The binder covered a largely helical face of ribosomal protein uL29 from the Parcubacteria group, a surface of leucines, small residues and many charged side chains. The binder itself was a 91-residue miniprotein with three helices.

Target sequence: MKNKELKVKTDQELELSLKEFREKLRKLNFDLAEKKLKNVGEISESRKTIARILTLFRQRAKEGQVLLRKNASEGQAILNKQHGKK

Starting binder: SKAKKEMNKFIDNLNEAPEKAKKENFEKLMKETGGKYEDDIREHLESVSAIITITIAKKVLKGEIKTTEQMLEFVKKNSEARAKSFLKELQ

Folding the sequences together gives this model.
Amino acid sequence: MKNKELKVKTDQELELSLKEFREKLRKLNFDLAEKKLKNVGEISESRKTIARILTLFRQRAKEGQVLLRKNASEGQAILNKQHGKK
Amino acid sequence: SKAKKEMNKFIDNLNEAPEKAKKENFEKLMKETGGKYEDDIREHLESVSAIITITIAKKVLKGEIKTTEQMLEFVKKNSEARAKSFLKELQ
């Protein structure tokens, strides 16, 4: 799967995709070991897709930390408003 | 400001706790697998560290995690659950 398709996914969709590609890779490796794998290139493509998803997660984790720091002063004010309105 | 200093302290813990959990879970998974799946384990734990960080950021903004203690407990429980699930996938 290409970066363009992955970048539009939500974090939850990416996590599901990561699980799916890991399961696919495990099956491909099993089929290879049993000499049943027709397209060995699928292993390489699945590994590339997994690596792309991991890179996106690292980037999004960094963006999340930046967002928390940006909202440090404002984040406390938002939490206080929620308590006051309960 | 006080609120800014507390958030920076929380973020410092958020950077450290997933890395500590990654190291601990790496040692556990390597022991339990007899060292067979090192690259798969490293890849898995890198993904978990990033996913936990993203998830905590979202939970803090939603008000679901409010303290460092809550964050540390989430990291511990979530990372351990994911390590157990991953061990089942390897076996």
């Amino acid at each position: 799967m290409k970066n363009k398709e992955l970048k539009v996914k939500t974090d939850q969709e990416l996590e599901l995709s990561l699980k799916e590609f890991r399961e696919k890779l495990r099956k491909l490796n099993f089929d290879l070991a049993e000499k049943k794998l027709k397209n060995v290139g699928e292993i390489s493509e699945s590994r590339k897709t997994i690596a792309r998803i991991l890179t996106l997660f690292r980037q999004r984790a960094k963006e999340g930390q930046v967002l928390l720091r940006k909202n440090a002063s404002e984040g406390q004010a938002i939490l206080n408003k929620q308590h006051g309105k309960k | 400001s006080k609120a800014k200093k507390e958030m920076n302290k929380f973020i410092d813990n958020l950077n450290e706790a997933p890395e500590k959990a990654k190291k601990e879970n790496f040692e556990k998974l390597m022991k339990e697998t007899g060292g067979k799946y090192e690259d798969d384990i490293r890849e898995h734990l890198e993904s978990v560290s990033a996913i936990i960080t993203i998830t905590i950021a979202k939970k803090v903004l939603k008000g679901e995690i409010k303290t460092t203690e809550q964050m540390l407990e989430f990291v511990k429980k979530n990372s351990e659950a994911r390590a157990k699930s991953f061990l089942k996938e390897l076996q």

All structures and outcomes here were computed, not measured, and real binding may differ. Each round introduced mutations into the best binder so far, the current lead.

## Round 1: position 90

Leucine 90 to phenylalanine was predicted to bind about as well as the starting design, which remained the lead. Both side chains, at the end of helix 3, only grazed the target's Arg26, so the ring probably had little to grip.

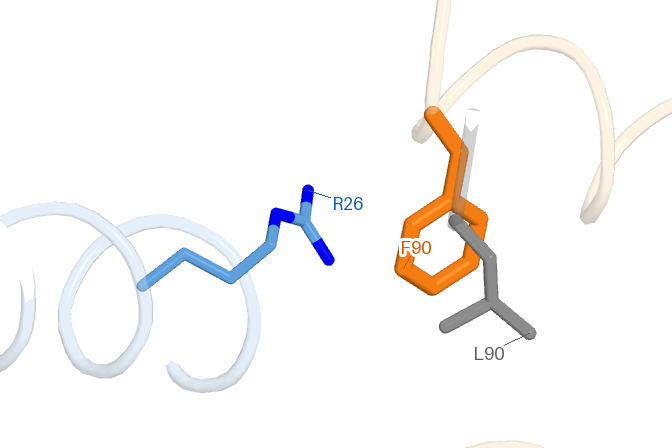
Leucine 90 to phenylalanine beside the target's Arg26, with the old side chain gray, the new one orange and target residues blue. Throughout, dashed lines are the polar contacts of just the one model drawn; some don't hold up in repeat predictions, and the text doesn't count them.

## Round 2: positions 3, 8, 11 and 47

With alanine 3 and asparagine 8 to glutamate, isoleucine 11 to valine and serine 47 to threonine, predicted engagement held steady, and the lead stood. Position 8 lost its hydrogen bond to the target's Arg69. Thr47 kept its bond to the target's Arg22 and added packing on Leu18, perhaps compensating.

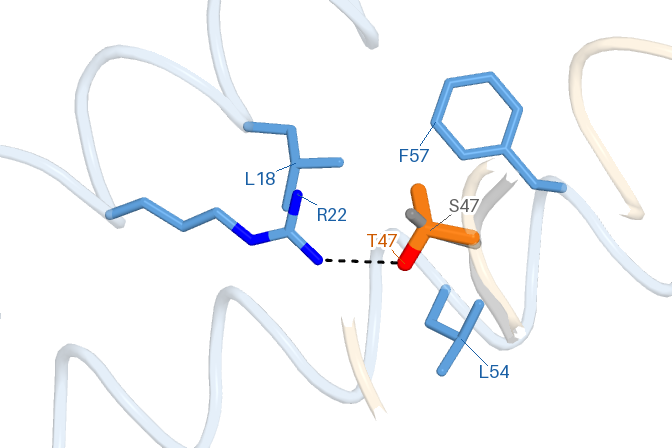
Serine 47 to threonine among the target's Leu18, Arg22, Leu54 and Phe57.

## Round 3: position 58

The call for lysine 58 to arginine was weaker predicted binding, and it was dropped. Either residue formed a salt bridge with the target's Asp11, so that contact did not explain the decline. Polar links to the target's Arg69 and Arg22 disappeared elsewhere, possibly through a shift in fit.

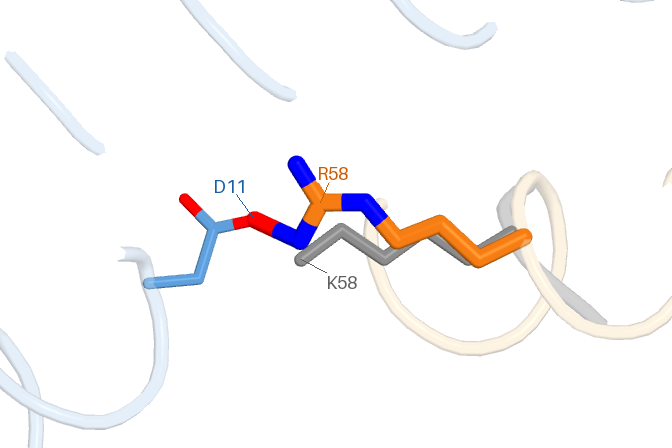
Lysine 58 to arginine beside the target's Asp11.

## Round 4: position 50

Alanine 50 to leucine was predicted to bind better and became the current lead. This helix 2 position lay against the target's Phe57 and Arg58 before and after. Leucine probably covered more of the aromatic ring and the arginine's hydrocarbon stem than a methyl group could.

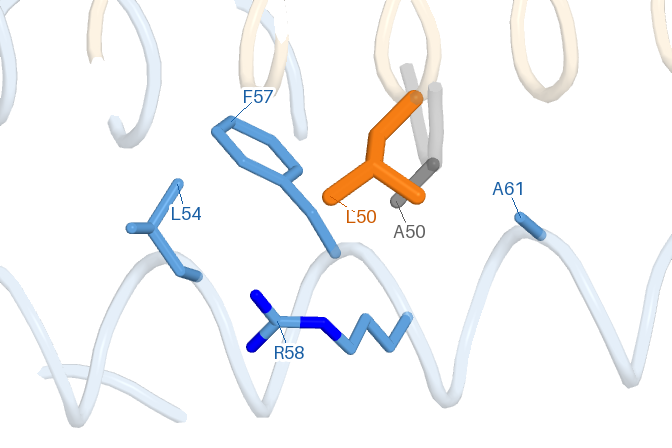
Alanine 50 to leucine near the target's Leu54, Phe57, Arg58 and Ala61.

## Round 5: positions 3, 7, 47 and 89

With alanine 3 to lysine, methionine 7 to phenylalanine, serine 47 to arginine and glutamate 89 to glutamine, modelled engagement faded sharply, and the variant was discarded. Phe7 reached the target's Gly75 and Leu79, but Arg47 replaced a hydrogen bond to the target's Arg22 with a clash of like charges. Gln89 also gave up the salt bridge to the target's Arg26. No single cause was isolated.

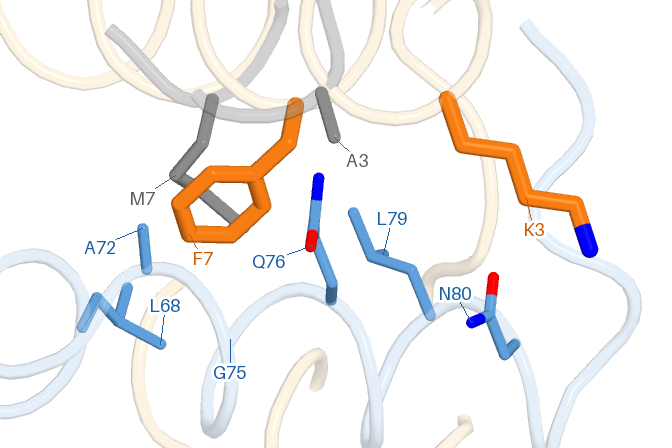
Methionine 7 to phenylalanine and alanine 3 to lysine near the target's Ala72, Gly75, Gln76 and Leu79.

## Round 6: positions 40, 44, 46 and 50

For aspartate 40 to glutamate, histidine 44 to phenylalanine, glutamate 46 to glutamine and leucine 50 to isoleucine, predicted binding was flat, leaving the lead unchanged. Ile50 preserved the hydrophobic contact with the target's Phe57 and Arg58. The other positions hardly met the target in either form.

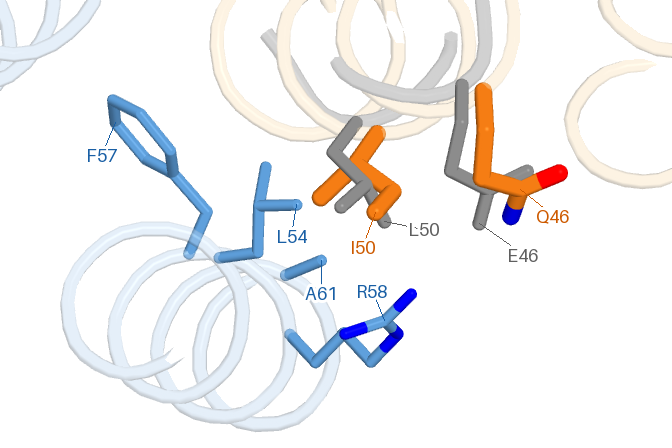
Leucine 50 to isoleucine and glutamate 46 to glutamine near the target's Phe57 and Arg58.

## Round 7: positions 4, 10, 46 and 50

The variant with lysine 4 to methionine, phenylalanine 10 to valine, glutamate 46 to isoleucine and leucine 50 to arginine was predicted to bind worse and was set aside. Arg50 kept its packing and bonded to the backbone of the target's Leu54, but brought positive charge beside the target's Arg58. That repulsion may have contributed, as may the loss of light target contacts at positions 10 and 46.

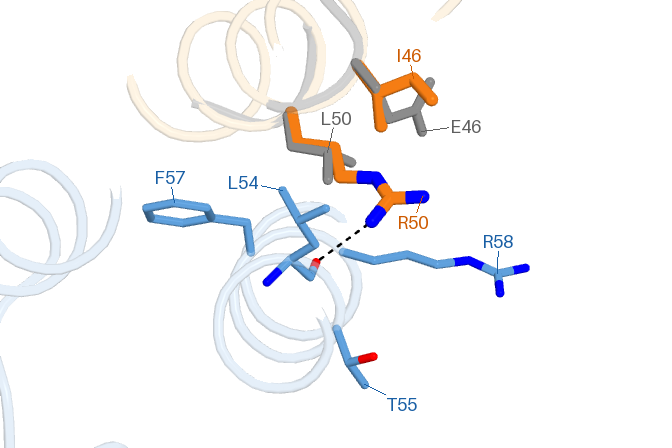
Leucine 50 to arginine and glutamate 46 to isoleucine near the target's Leu54, Phe57 and Arg58.

## Round 8: positions 44 and 57

With histidine 44 to phenylalanine and alanine 57 to serine, predicted engagement intensified, giving a new lead. Phe44 rested on the target's Arg22, which histidine had only brushed. Ser57, like alanine, was small enough to sit against the target's Gly64 and Leu68. Phe44 had brought no evident gain in round 6's combination, so the credit remained uncertain.

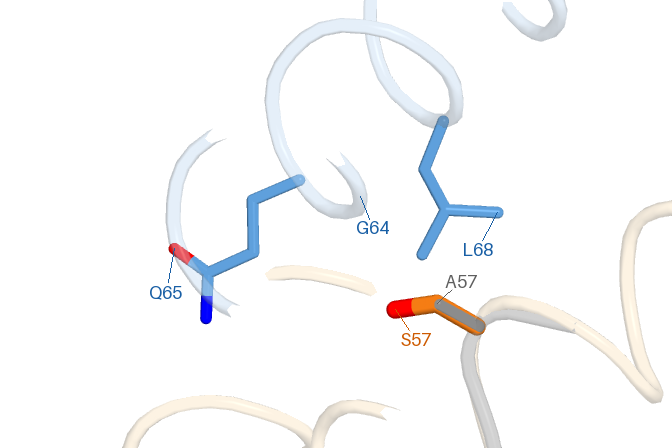
Alanine 57 to serine beside the target's Gly64, Gln65 and Leu68.

## Round 9: positions 3, 18, 55 and 89

For alanine 3 to glutamine, proline 18 to alanine, threonine 55 to lysine and glutamate 89 to proline, predicted binding was up, and all four were carried forward. Two previously idle positions joined the interface: Gln3 lay on the target's Ala72, and Lys55 formed a salt bridge with its Glu15. Pro89 traded a salt bridge with the target's Arg26 for packing and removed a negative charge near its Glu23. Ala18 made no steady contact.

Elsewhere, the binder's Met7, Phe10 and Val60 gained contacts in the target's Ile78 and Leu79 loop, while Phe44 loosened from Arg22. The broader interface plausibly helped.

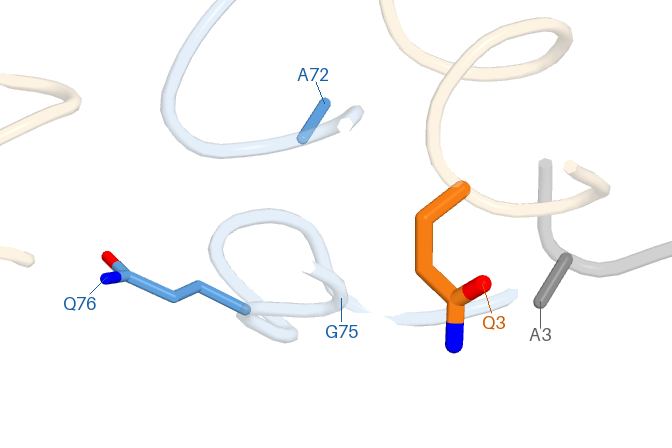
Alanine 3 to glutamine near the target's Ala72, Gly75 and Gln76, with the old binder laid onto the new pose.

## Round 10: positions 15, 47, 66 and 89

Asparagine 15 and serine 47 to glutamate, lysine 66 to leucine and proline 89 to glutamate were together predicted to bind worse, and were dropped. Glu47 bridged to the target's Arg22 but sat near the target's Glu15, which lost its pairing with the binder's Lys55. Hydrogen bonds from position 15 to the target's Gln65 and from backbone 66 to its Asn80 also vanished. New salt bridges from Glu89 apparently did not compensate.

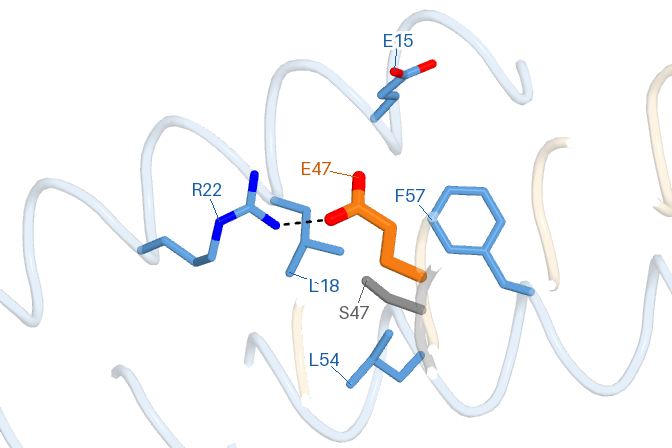
Serine 47 to glutamate among the target's Glu15, Leu18, Arg22 and Phe57.

## Round 11: positions 7, 11, 44 and 57

With methionine 7 to tyrosine, isoleucine 11 to tryptophan, phenylalanine 44 to lysine and serine 57 to threonine, modelled engagement fell steeply, and the lead stood. Tyr7 gained the target's Arg69 but lost Leu79, while Trp11 lost Arg69. Hydrogen bonds from the binder's Asn8 and Asn15 disappeared, suggesting that the bulky rings unsettled helix 1, although Lys44 and Thr57 could not be cleared.

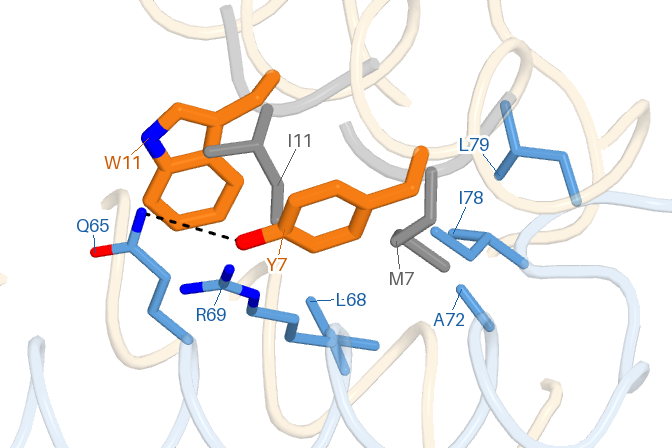
Methionine 7 to tyrosine and isoleucine 11 to tryptophan near the target's Gln65, Leu68, Arg69 and Leu79.

## Round 12: positions 11 and 47

For isoleucine 11 to valine with serine 47 to glutamate, predicted binding was far down, and neither was kept. The shorter Val11 no longer reached the target's Arg69, and the binder's Met7 and Val60 lost the target's Ile78. Glu47 again bridged to the target's Arg22. Valine had been tolerated in round 2, which cast suspicion on the glutamate, though that was a different background.

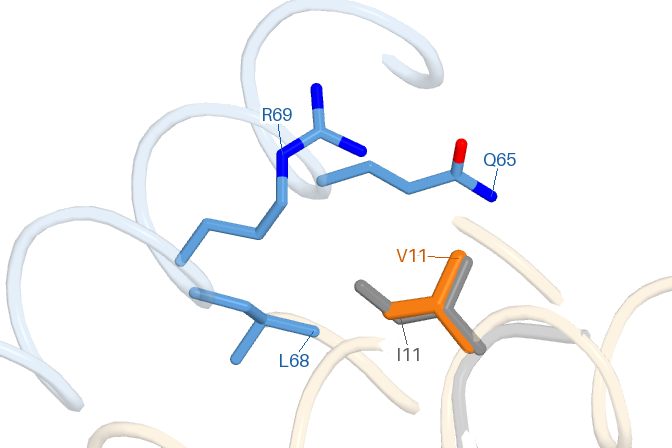
Isoleucine 11 to valine beside the target's Gln65, Leu68 and Arg69.

## Round 13: positions 3, 44, 57 and 61

The variant with glutamine 3 to tryptophan, phenylalanine 44 to glutamate, serine 57 to tyrosine and leucine 61 to glycine was predicted to bind far worse and was discarded. Trp3, Glu44 and Tyr57 all added contacts, but Gly61 abandoned the target's Leu67 and Leu68. Glycine also tends to destabilize helices, and tyrosine may have crowded the approach to the target's Gly64.

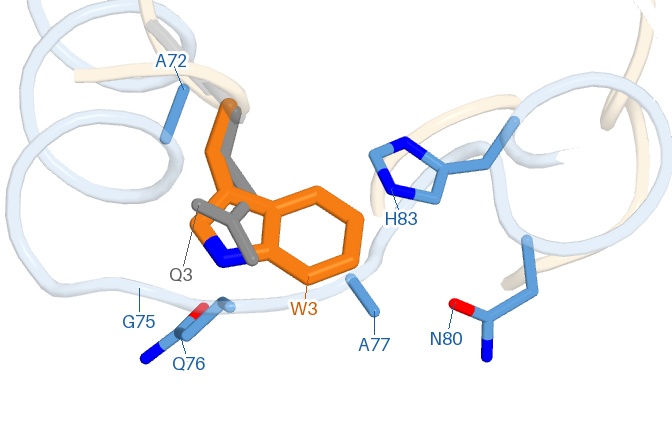
Glutamine 3 to tryptophan near the target's Ala72, Gly75 and Ala77.

## Round 14: positions 44, 54, 66 and 82

With phenylalanine 44, lysine 66 and arginine 82 each to tryptophan, and isoleucine 54 to leucine, predicted engagement weakened greatly, so the lead stayed. The binder's Leu54 kept isoleucine's partners, and Trp44 leaned on the target's Arg22. Trp66 and Trp82, however, left the interface, giving up the backbone bond to the target's Asn80 and a salt bridge to its Glu15. Those losses probably contributed.

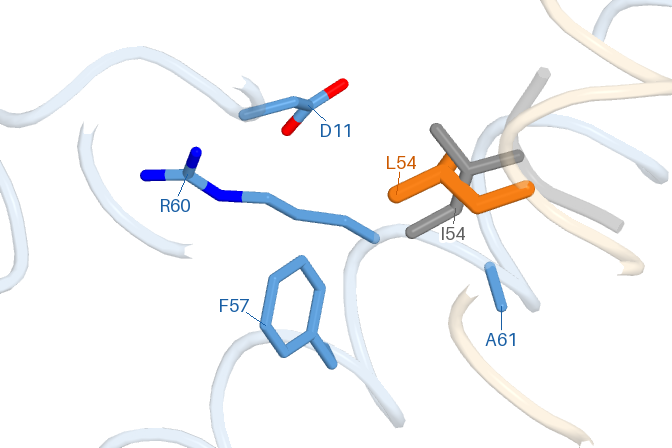
Isoleucine 54 to leucine among the target's Asp11, Phe57, Arg60 and Ala61.

## Round 15: positions 42 and 89

The call for arginine 42 to lysine with proline 89 to glutamate was flat predicted binding, and the lead was retained. Position 42 stayed clear of the target. Glu89 regained its salt bridge to the target's Arg26 along with its closeness to Glu23, so attraction and repulsion may have cancelled.

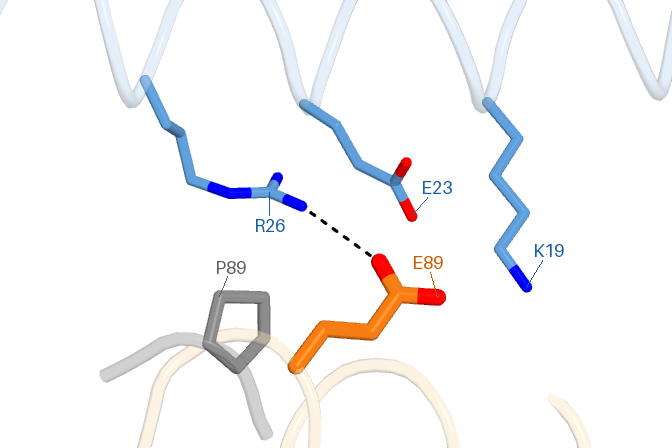
Proline 89 to glutamate near the target's Lys19, Glu23 and Arg26.

## Round 16: positions 4, 48, 50 and 89

Lysine 4 to leucine, valine 48 to histidine, leucine 50 to tyrosine and proline 89 to glutamate gave a variant predicted to equal the lead, without replacing it. Tyr50 still covered the target's Phe57 and Arg58, and Leu4 added contact with its Arg69. Extra packing may have offset lost salt bridges from the binder's Glu46 and Arg82.

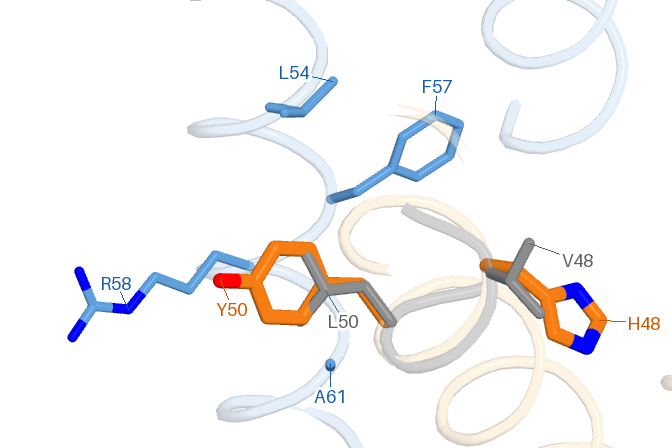
Leucine 50 to tyrosine and valine 48 to histidine, with the target's Leu54, Phe57, Arg58 and Ala61.

## Round 17: position 50

With leucine 50 to tyrosine alone, predicted engagement remained steady, and leucine was kept. The ring met the same target residues, Phe57 and Arg58, while the binder's Glu46 lost its salt bridge to the latter. The site appeared to accept extra bulk without rewarding it.

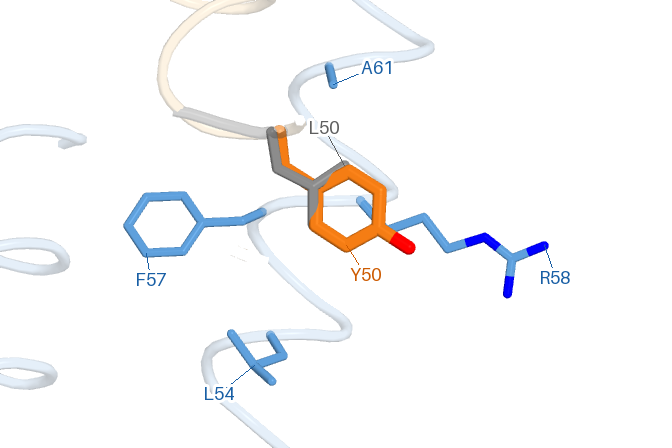
Leucine 50 to tyrosine near the target's Leu54, Phe57, Arg58 and Ala61.

## What the predictions favored

The best design was the round 9 lead, with a confidently modelled interface and far better predicted binding than the start. It carried Gln3, Ala18, Phe44, Leu50, Lys55, Ser57 and Pro89.

Final binder: SKQKKEMNKFIDNLNEAAEKAKKENFEKLMKETGGKYEDDIREFLESVSLIITIKISKKVLKGEIKTTEQMLEFVKKNSEARAKSFLKPLQ

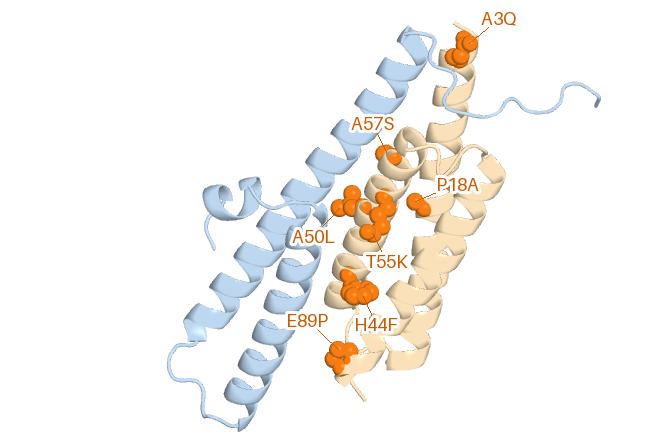
The final complex, with the target pale blue, the binder pale orange and side chains that differ from the start as orange spheres.

The predictions favored hydrophobic packing along helix 2, with the binder's Leu50, Ile51 and Ile54 around the target's Phe57, and Val60 and Leu61 on its Leu68. Position 50 gave the only isolated gain, and leucine, isoleucine and tyrosine all appeared to suit it. Position 57, facing the target's Gly64, seemed best kept small. On helix 1, the favored Met7 and Ile11 covered the target between Gln65 and Leu79.

Polar partners surrounded this core. The binder's Lys58 met the target's Asp11, Lys55 and Arg82 met Glu15, and Glu46 met Arg58. Its Asn8, Asn15 and Ser47 bonded to the target's Arg69, Gln65 and Arg22, respectively.

Arginine at binder position 58 was disfavored on its own. The other warnings came from combined mutations and were less certain: charge at 47, arginine at 50, aromatic rings at 7 and 11, larger residues at 57, glycine at 61, and tryptophan at 66 and 82.